A binder for this site on the polymerase beta nucleotidyltransferase domain-containing protein of an unclassified Fibrobacter faces a mixed chemical problem. Acidic side chains crowd a helix and the loop after it, alongside an arginine, a few hydrophobic groups and a short strand. Any polar group that a binder covers gives up water and needs a partner in return.

Target sequence: MINIPEKLQQQIVQFAKKCELSRVVLFGSRARGTNRDRSDVDLAVFGKNVSDFQYMLEDEADSLLSFDVIDMGTVVSQKLKQNIEREGECLYAEV

Starting minibinder, 83 residues: NLLARIIDSKLSKLPPGGEGVSVQYKYDILGMIVTLAKSTKDYKGAVSRLKTLLKNSSEKEVQLRKIIRKKIAMYEKKAKQQQ

All structures and outcomes here are computed rather than measured, and real binding may differ. Each step makes substitutions in the working design, the best binder so far. Residues belong to the binder unless marked as the target's.

## Step 1: Y27E

Problem: Y27, on helix 2, rests against target R38 and L64. What does Y27E do?

Solution: Computed binding drops sharply, and the binder can no longer be placed reliably. Glutamate could pair with arginine, but it probably cannot replace the broad packing surface of the ring.

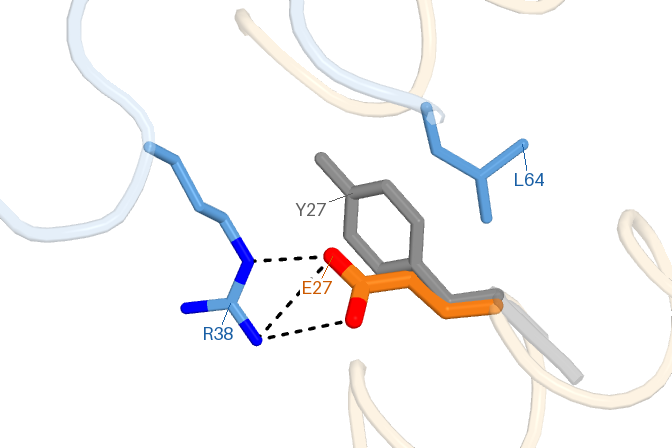
Y27E beside target R38 and L64, with the old side chain gray, the new one orange and target residues blue. In every panel, a dashed line is a polar contact in that particular model; a bond that most other predictions lack is treated as absent in the text.

## Step 2: K38R

Problem: Binder K38, on helix 2, only grazes target D59, E60 and A61. How does K38R fare?

Solution: It brings a predicted gain and enters the working design. The arginine hydrogen-bonds to the backbone of target D59 and A61 and forms a salt bridge with target D62, while I67 now meets target L64. The forked guanidinium likely reaches acceptors that lysine cannot span.

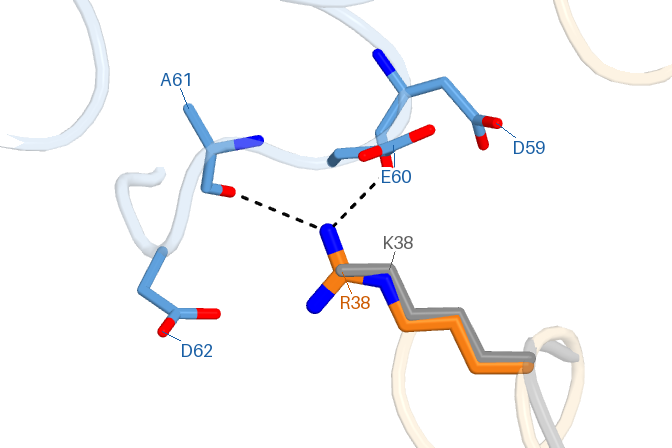
K38R with target D59, E60, A61 and D62.

## Step 3: Y27D

Problem: Y27 still lies against target R38 and L64. What follows from Y27D?

Solution: The predicted loss is large, with no dependable bound arrangement. Aspartate is short and charged, and presumably a poor cover for the target's leucine.

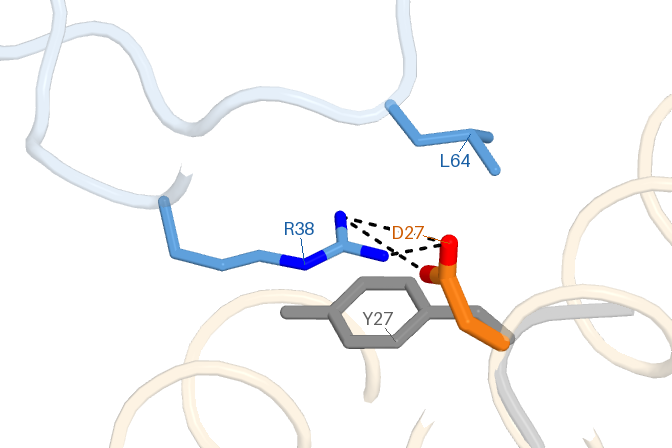
Y27D with target R38 and L64.

## Step 4: I67M

Problem: I67, on helix 4, contacts target L64. How does I67M compare?

Solution: Computed binding goes far down, and the docking becomes uncertain. Methionine is also hydrophobic, so its longer, unbranched shape may be what fits badly.

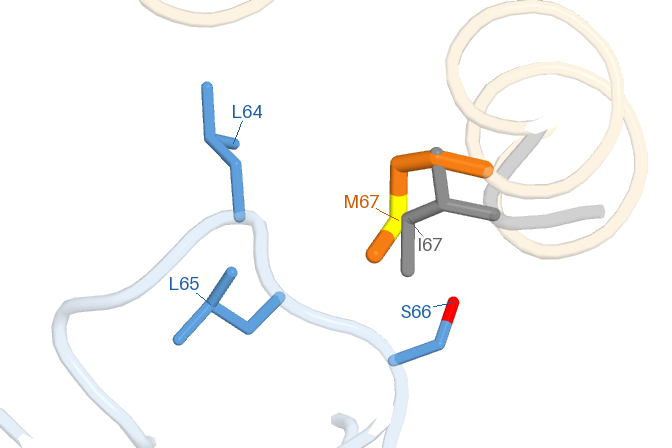
I67M with target L64, L65 and S66.

## Step 5: I67V

Problem: I67V removes a carbon from the same isoleucine next to target L64. What results?

Solution: Computed binding goes up, and the substitution is kept. Valine sits against target S66 instead. Together with the methionine result, this suggests a tight space suited to a compact, branched side chain.

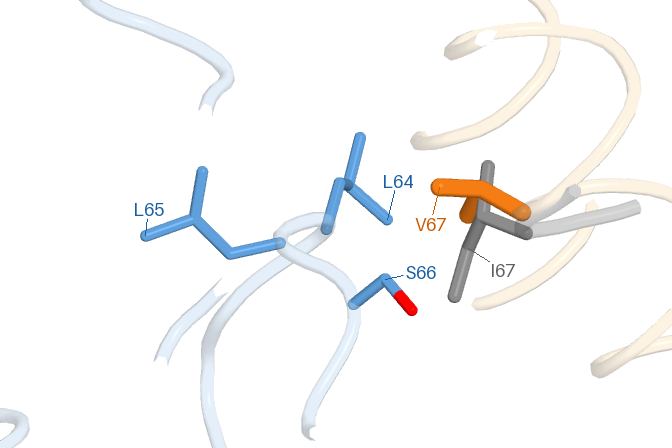
I67V with target L64, L65 and S66.

## Step 6: Q24Y

Problem: Q24, on helix 2, hydrogen-bonds to target R38. What is the effect of Q24Y?

Solution: A large predicted loss follows. Tyrosine gives up that bond and merely brushes target D37, probably because the bulky ring cannot present an acceptor to the arginine.

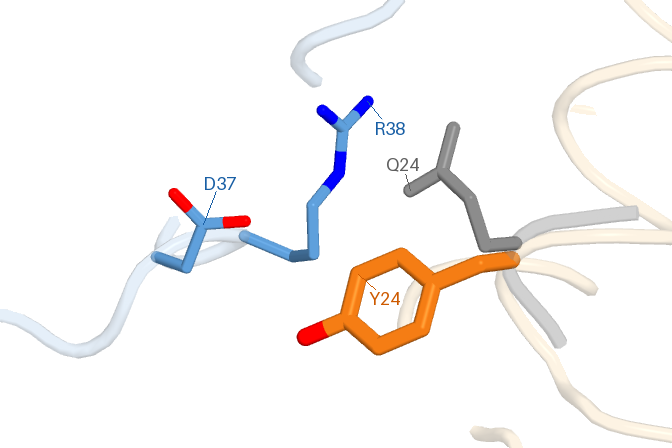
Q24Y with target D37 and R38.

## Step 7: Y27Q

Problem: Y27Q puts a neutral amide where the ring meets target R38 and L64. How does it fare?

Solution: Computed binding falls steeply, leaving no trustworthy placement. Since a neutral residue fails as the acids do, the missing ring is a likelier cause than charge.

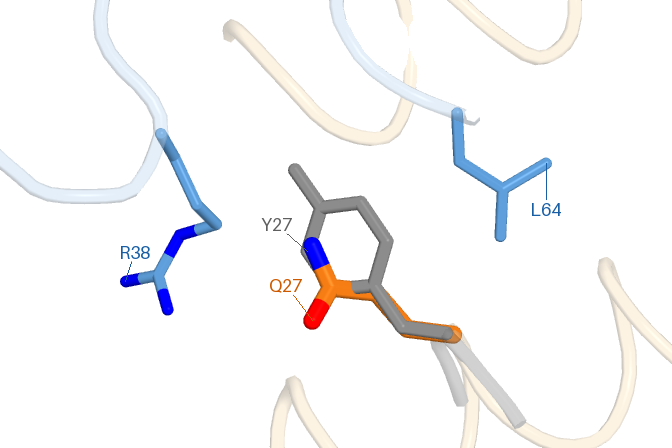
Y27Q with target R38 and L64.

## Step 8: K71Q

Problem: K71, on helix 4, hydrogen-bonds to the backbone of target E58. What does K71Q change?

Solution: It causes a large predicted loss, and the binder's position is unresolved. Glutamine can donate hydrogen bonds, but may lack the reach and charge for this acidic stretch.

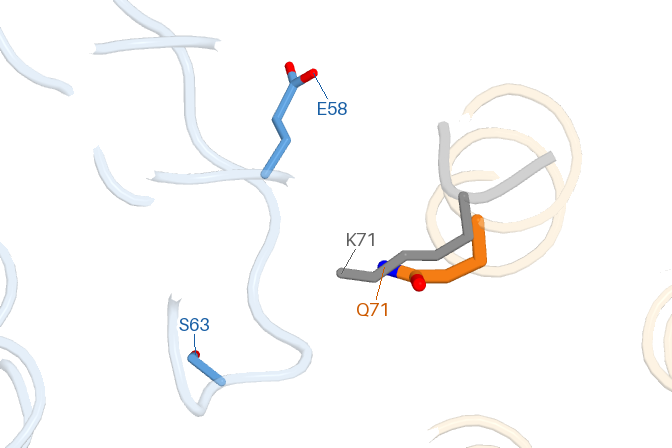
K71Q with target E58 and S63.

## Step 9: R38N

Problem: Binder R38 bonds to the backbone of target D59 and A61, leans on target E60 and pairs with target D62. What happens with R38N?

Solution: Computed binding goes down heavily, with no clear docking. Asparagine is probably too short to reach that backbone, and it has no charge to offer the acids.

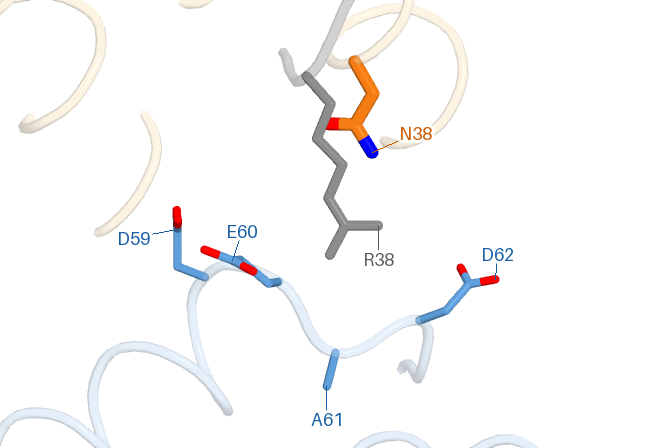
R38N with target D59, E60, A61 and D62.

## Step 10: K70Q

Problem: K70, on helix 4, forms a salt bridge with target E58 and hydrogen-bonds to target S66 and the backbone of target F67. How does K70Q compare?

Solution: The result is a predicted loss, though milder than for K71Q. Glutamine retains only the bond to target S66, which may cushion the removal of the charge.

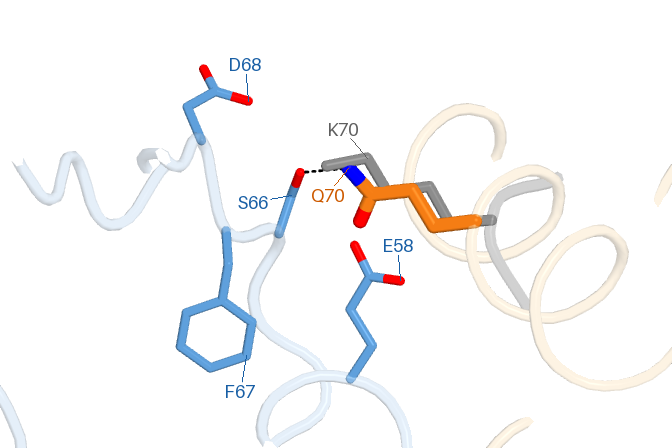
K70Q with target E58, S66, F67 and D68.

## Step 11: Q24Y+Y27D

Problem: Q24 bonds to target R38, and Y27 covers target R38 and L64. What does Q24Y+Y27D do?

Solution: Computed binding plunges, and no reliable complex emerges. Each substitution is damaging alone, and neither rescues the other.

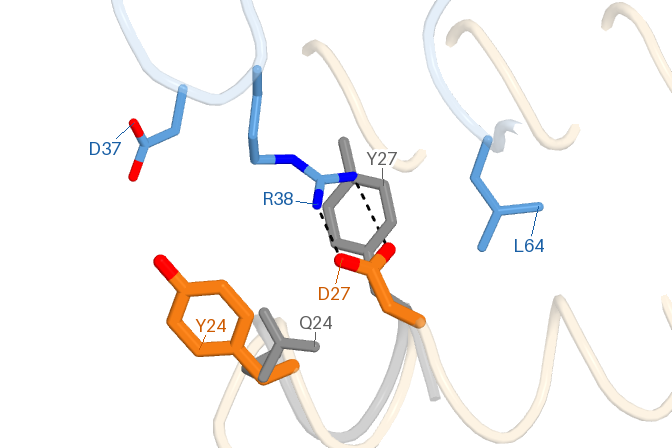
Q24Y+Y27D with target D37, R38 and L64.

## Step 12: K78V

Problem: K78, on helix 4, makes a salt bridge with target D59. What follows from K78V?

Solution: There is a large predicted loss. Valine packs against target Y55, but the bridge disappears, as does the one between binder R38 and target D62. The hydrophobic contact apparently cannot repay the lost charge pairing.

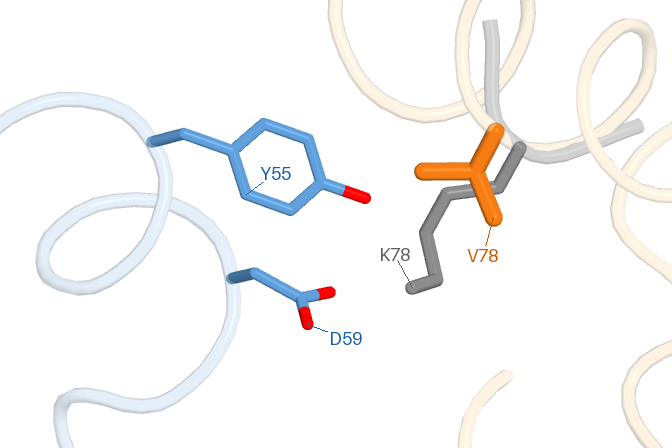
K78V with target Y55 and D59.

## Step 13: Q24D+M74L

Problem: Q24 hydrogen-bonds to target R38, while M74, on helix 4, lies against target E58 and D59. How does Q24D+M74L fare?

Solution: The predicted gain is large, and both substitutions join the working design. D24 forms a salt bridge with target R38, and L74 nestles against target Y55 and D59. Charge pairing and snugger packing could each help, but neither substitution is tested alone, so the credit cannot be assigned.

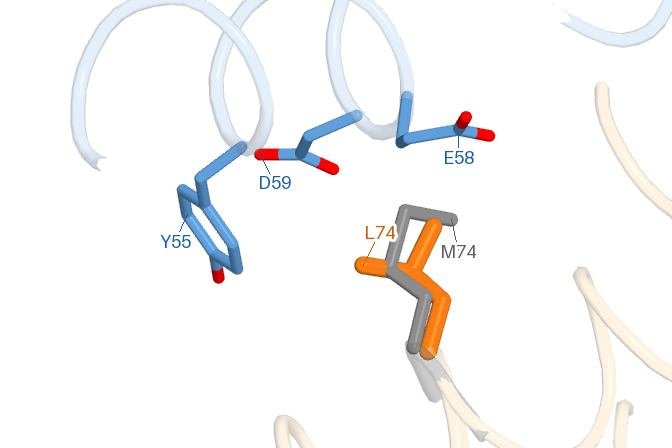
M74L with target Y55, E58 and D59.

## Step 14: E19P

Problem: E19 sits in a loop and has no lasting contact with the target. What is the effect of E19P?

Solution: Computed binding stays about level, and the working design keeps E19. Proline also stays clear of the target, which probably explains the indifference.

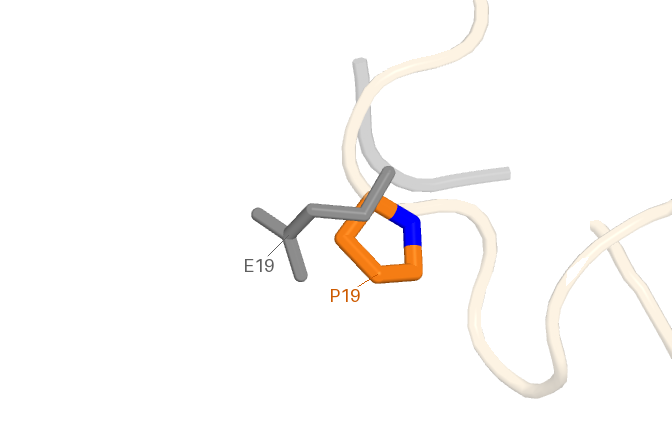
E19P, with no target residue near enough to draw.

## Step 15: L30A

Problem: L30, on helix 2, presses against target L64. What does L30A do?

Solution: Computed binding goes down. Alanine hardly reaches target L64, and although V67 now contacts that leucine, this seems not to replace the lost hydrophobic cover.

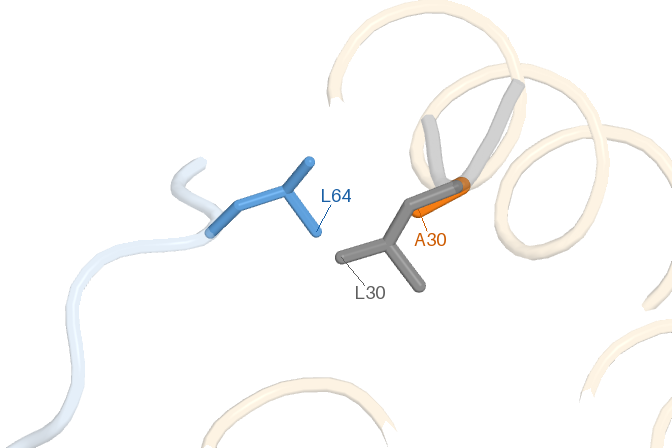
L30A with target L64.

## Step 16: Q81Y

Problem: Q81, near the end of helix 4, lightly touches target Y55. What happens with Q81Y?

Solution: Predicted binding is essentially unchanged, so Q81 stays. The new ring finds no consistent partner, suggesting that this position lies at the fringe of the interface.

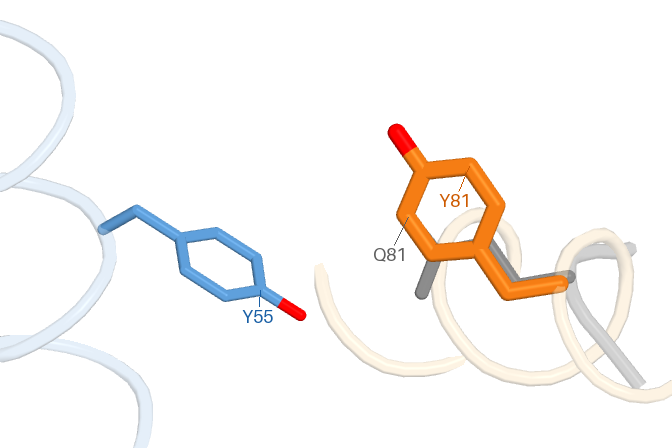
Q81Y with target Y55.

## Step 17: K71R

Problem: K71 donates a hydrogen bond to the backbone of target E58. How does K71R, with the same charge, compare?

Solution: It gives a predicted loss. Arginine only skims target E58, D59 and S63, while Y27 loses its packing with target L64 and Q63 its packing with target R38. Charge alone seems insufficient, and the larger group may nudge the binder out of position.

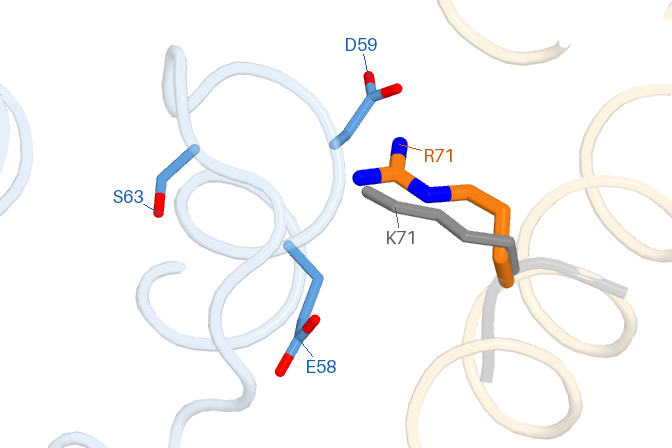
K71R with target E58, D59 and S63.

## Step 18: G31W

Problem: G31, on helix 2, makes only glancing contact with target L64. What does G31W change?

Solution: Computed binding holds roughly steady, and the substitution is not carried forward. Tryptophan spreads over target D62, S63 and L64, so the contacts do not explain why nothing is gained.

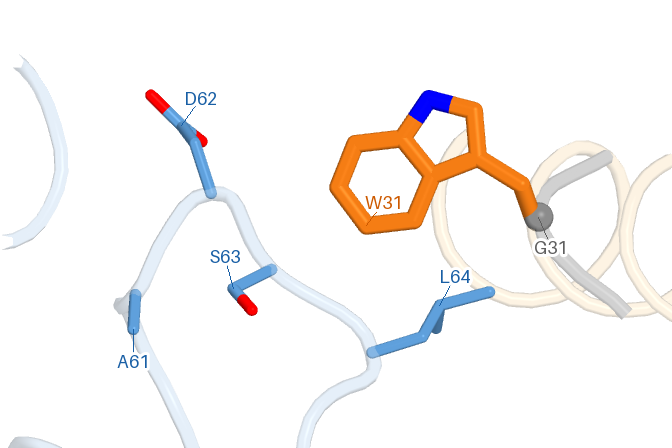
G31W with target A61, D62, S63 and L64.

## The resulting design

The best design comes from step 13. It carries Q24D+K38R+I67V+M74L and shows a large predicted gain over the start, with a confidently modelled interface.

Final sequence: NLLARIIDSKLSKLPPGGEGVSVDYKYDILGMIVTLARSTKDYKGAVSRLKTLLKNSSEKEVQLRKVIRKKIALYEKKAKQQQ

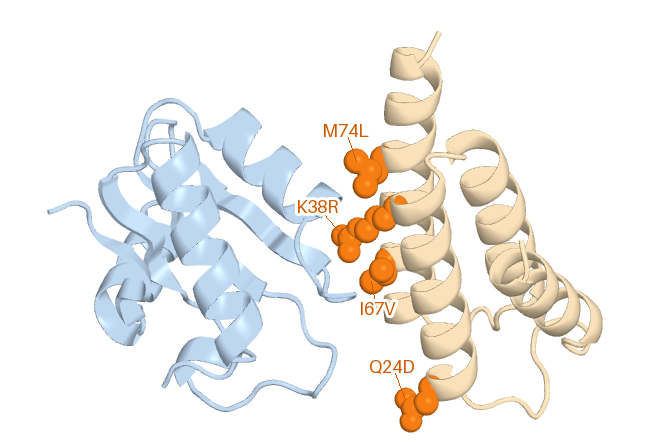
The whole final complex, with the target pale blue, the binder pale orange and side chains that differ from the start as orange spheres.

## What this target wants

On helix 2, the predictions favor an aromatic ring at 27 across target R38 and L64, supported by leucine at 30. They favor arginine at binder position 38, which bonds to the backbone of target D59 and A61, although its salt bridge with target D62 is absent from the final model.

On helix 4, they favor compact valine at 67 and lysines at 70, 71 and 78. K70 engages the target's strand, K71 the backbone of target E58, and K78 target Y55 and D59. Aspartate at 24, facing target R38, and leucine at 74, against target Y55 and D59, are favored as a pair. Q63 and K66 also meet target D40, and K77 meets target Y55, but these positions are untested.

The predictions argue against acids or glutamine at 27, tyrosine at 24, methionine at 67 and shortened side chains at 30 or 38. They also disfavor neutral replacements for the lysines at 70, 71 and 78, and even arginine at 71. The substitutions tried at 19, 31 and 81 leave computed binding about the same.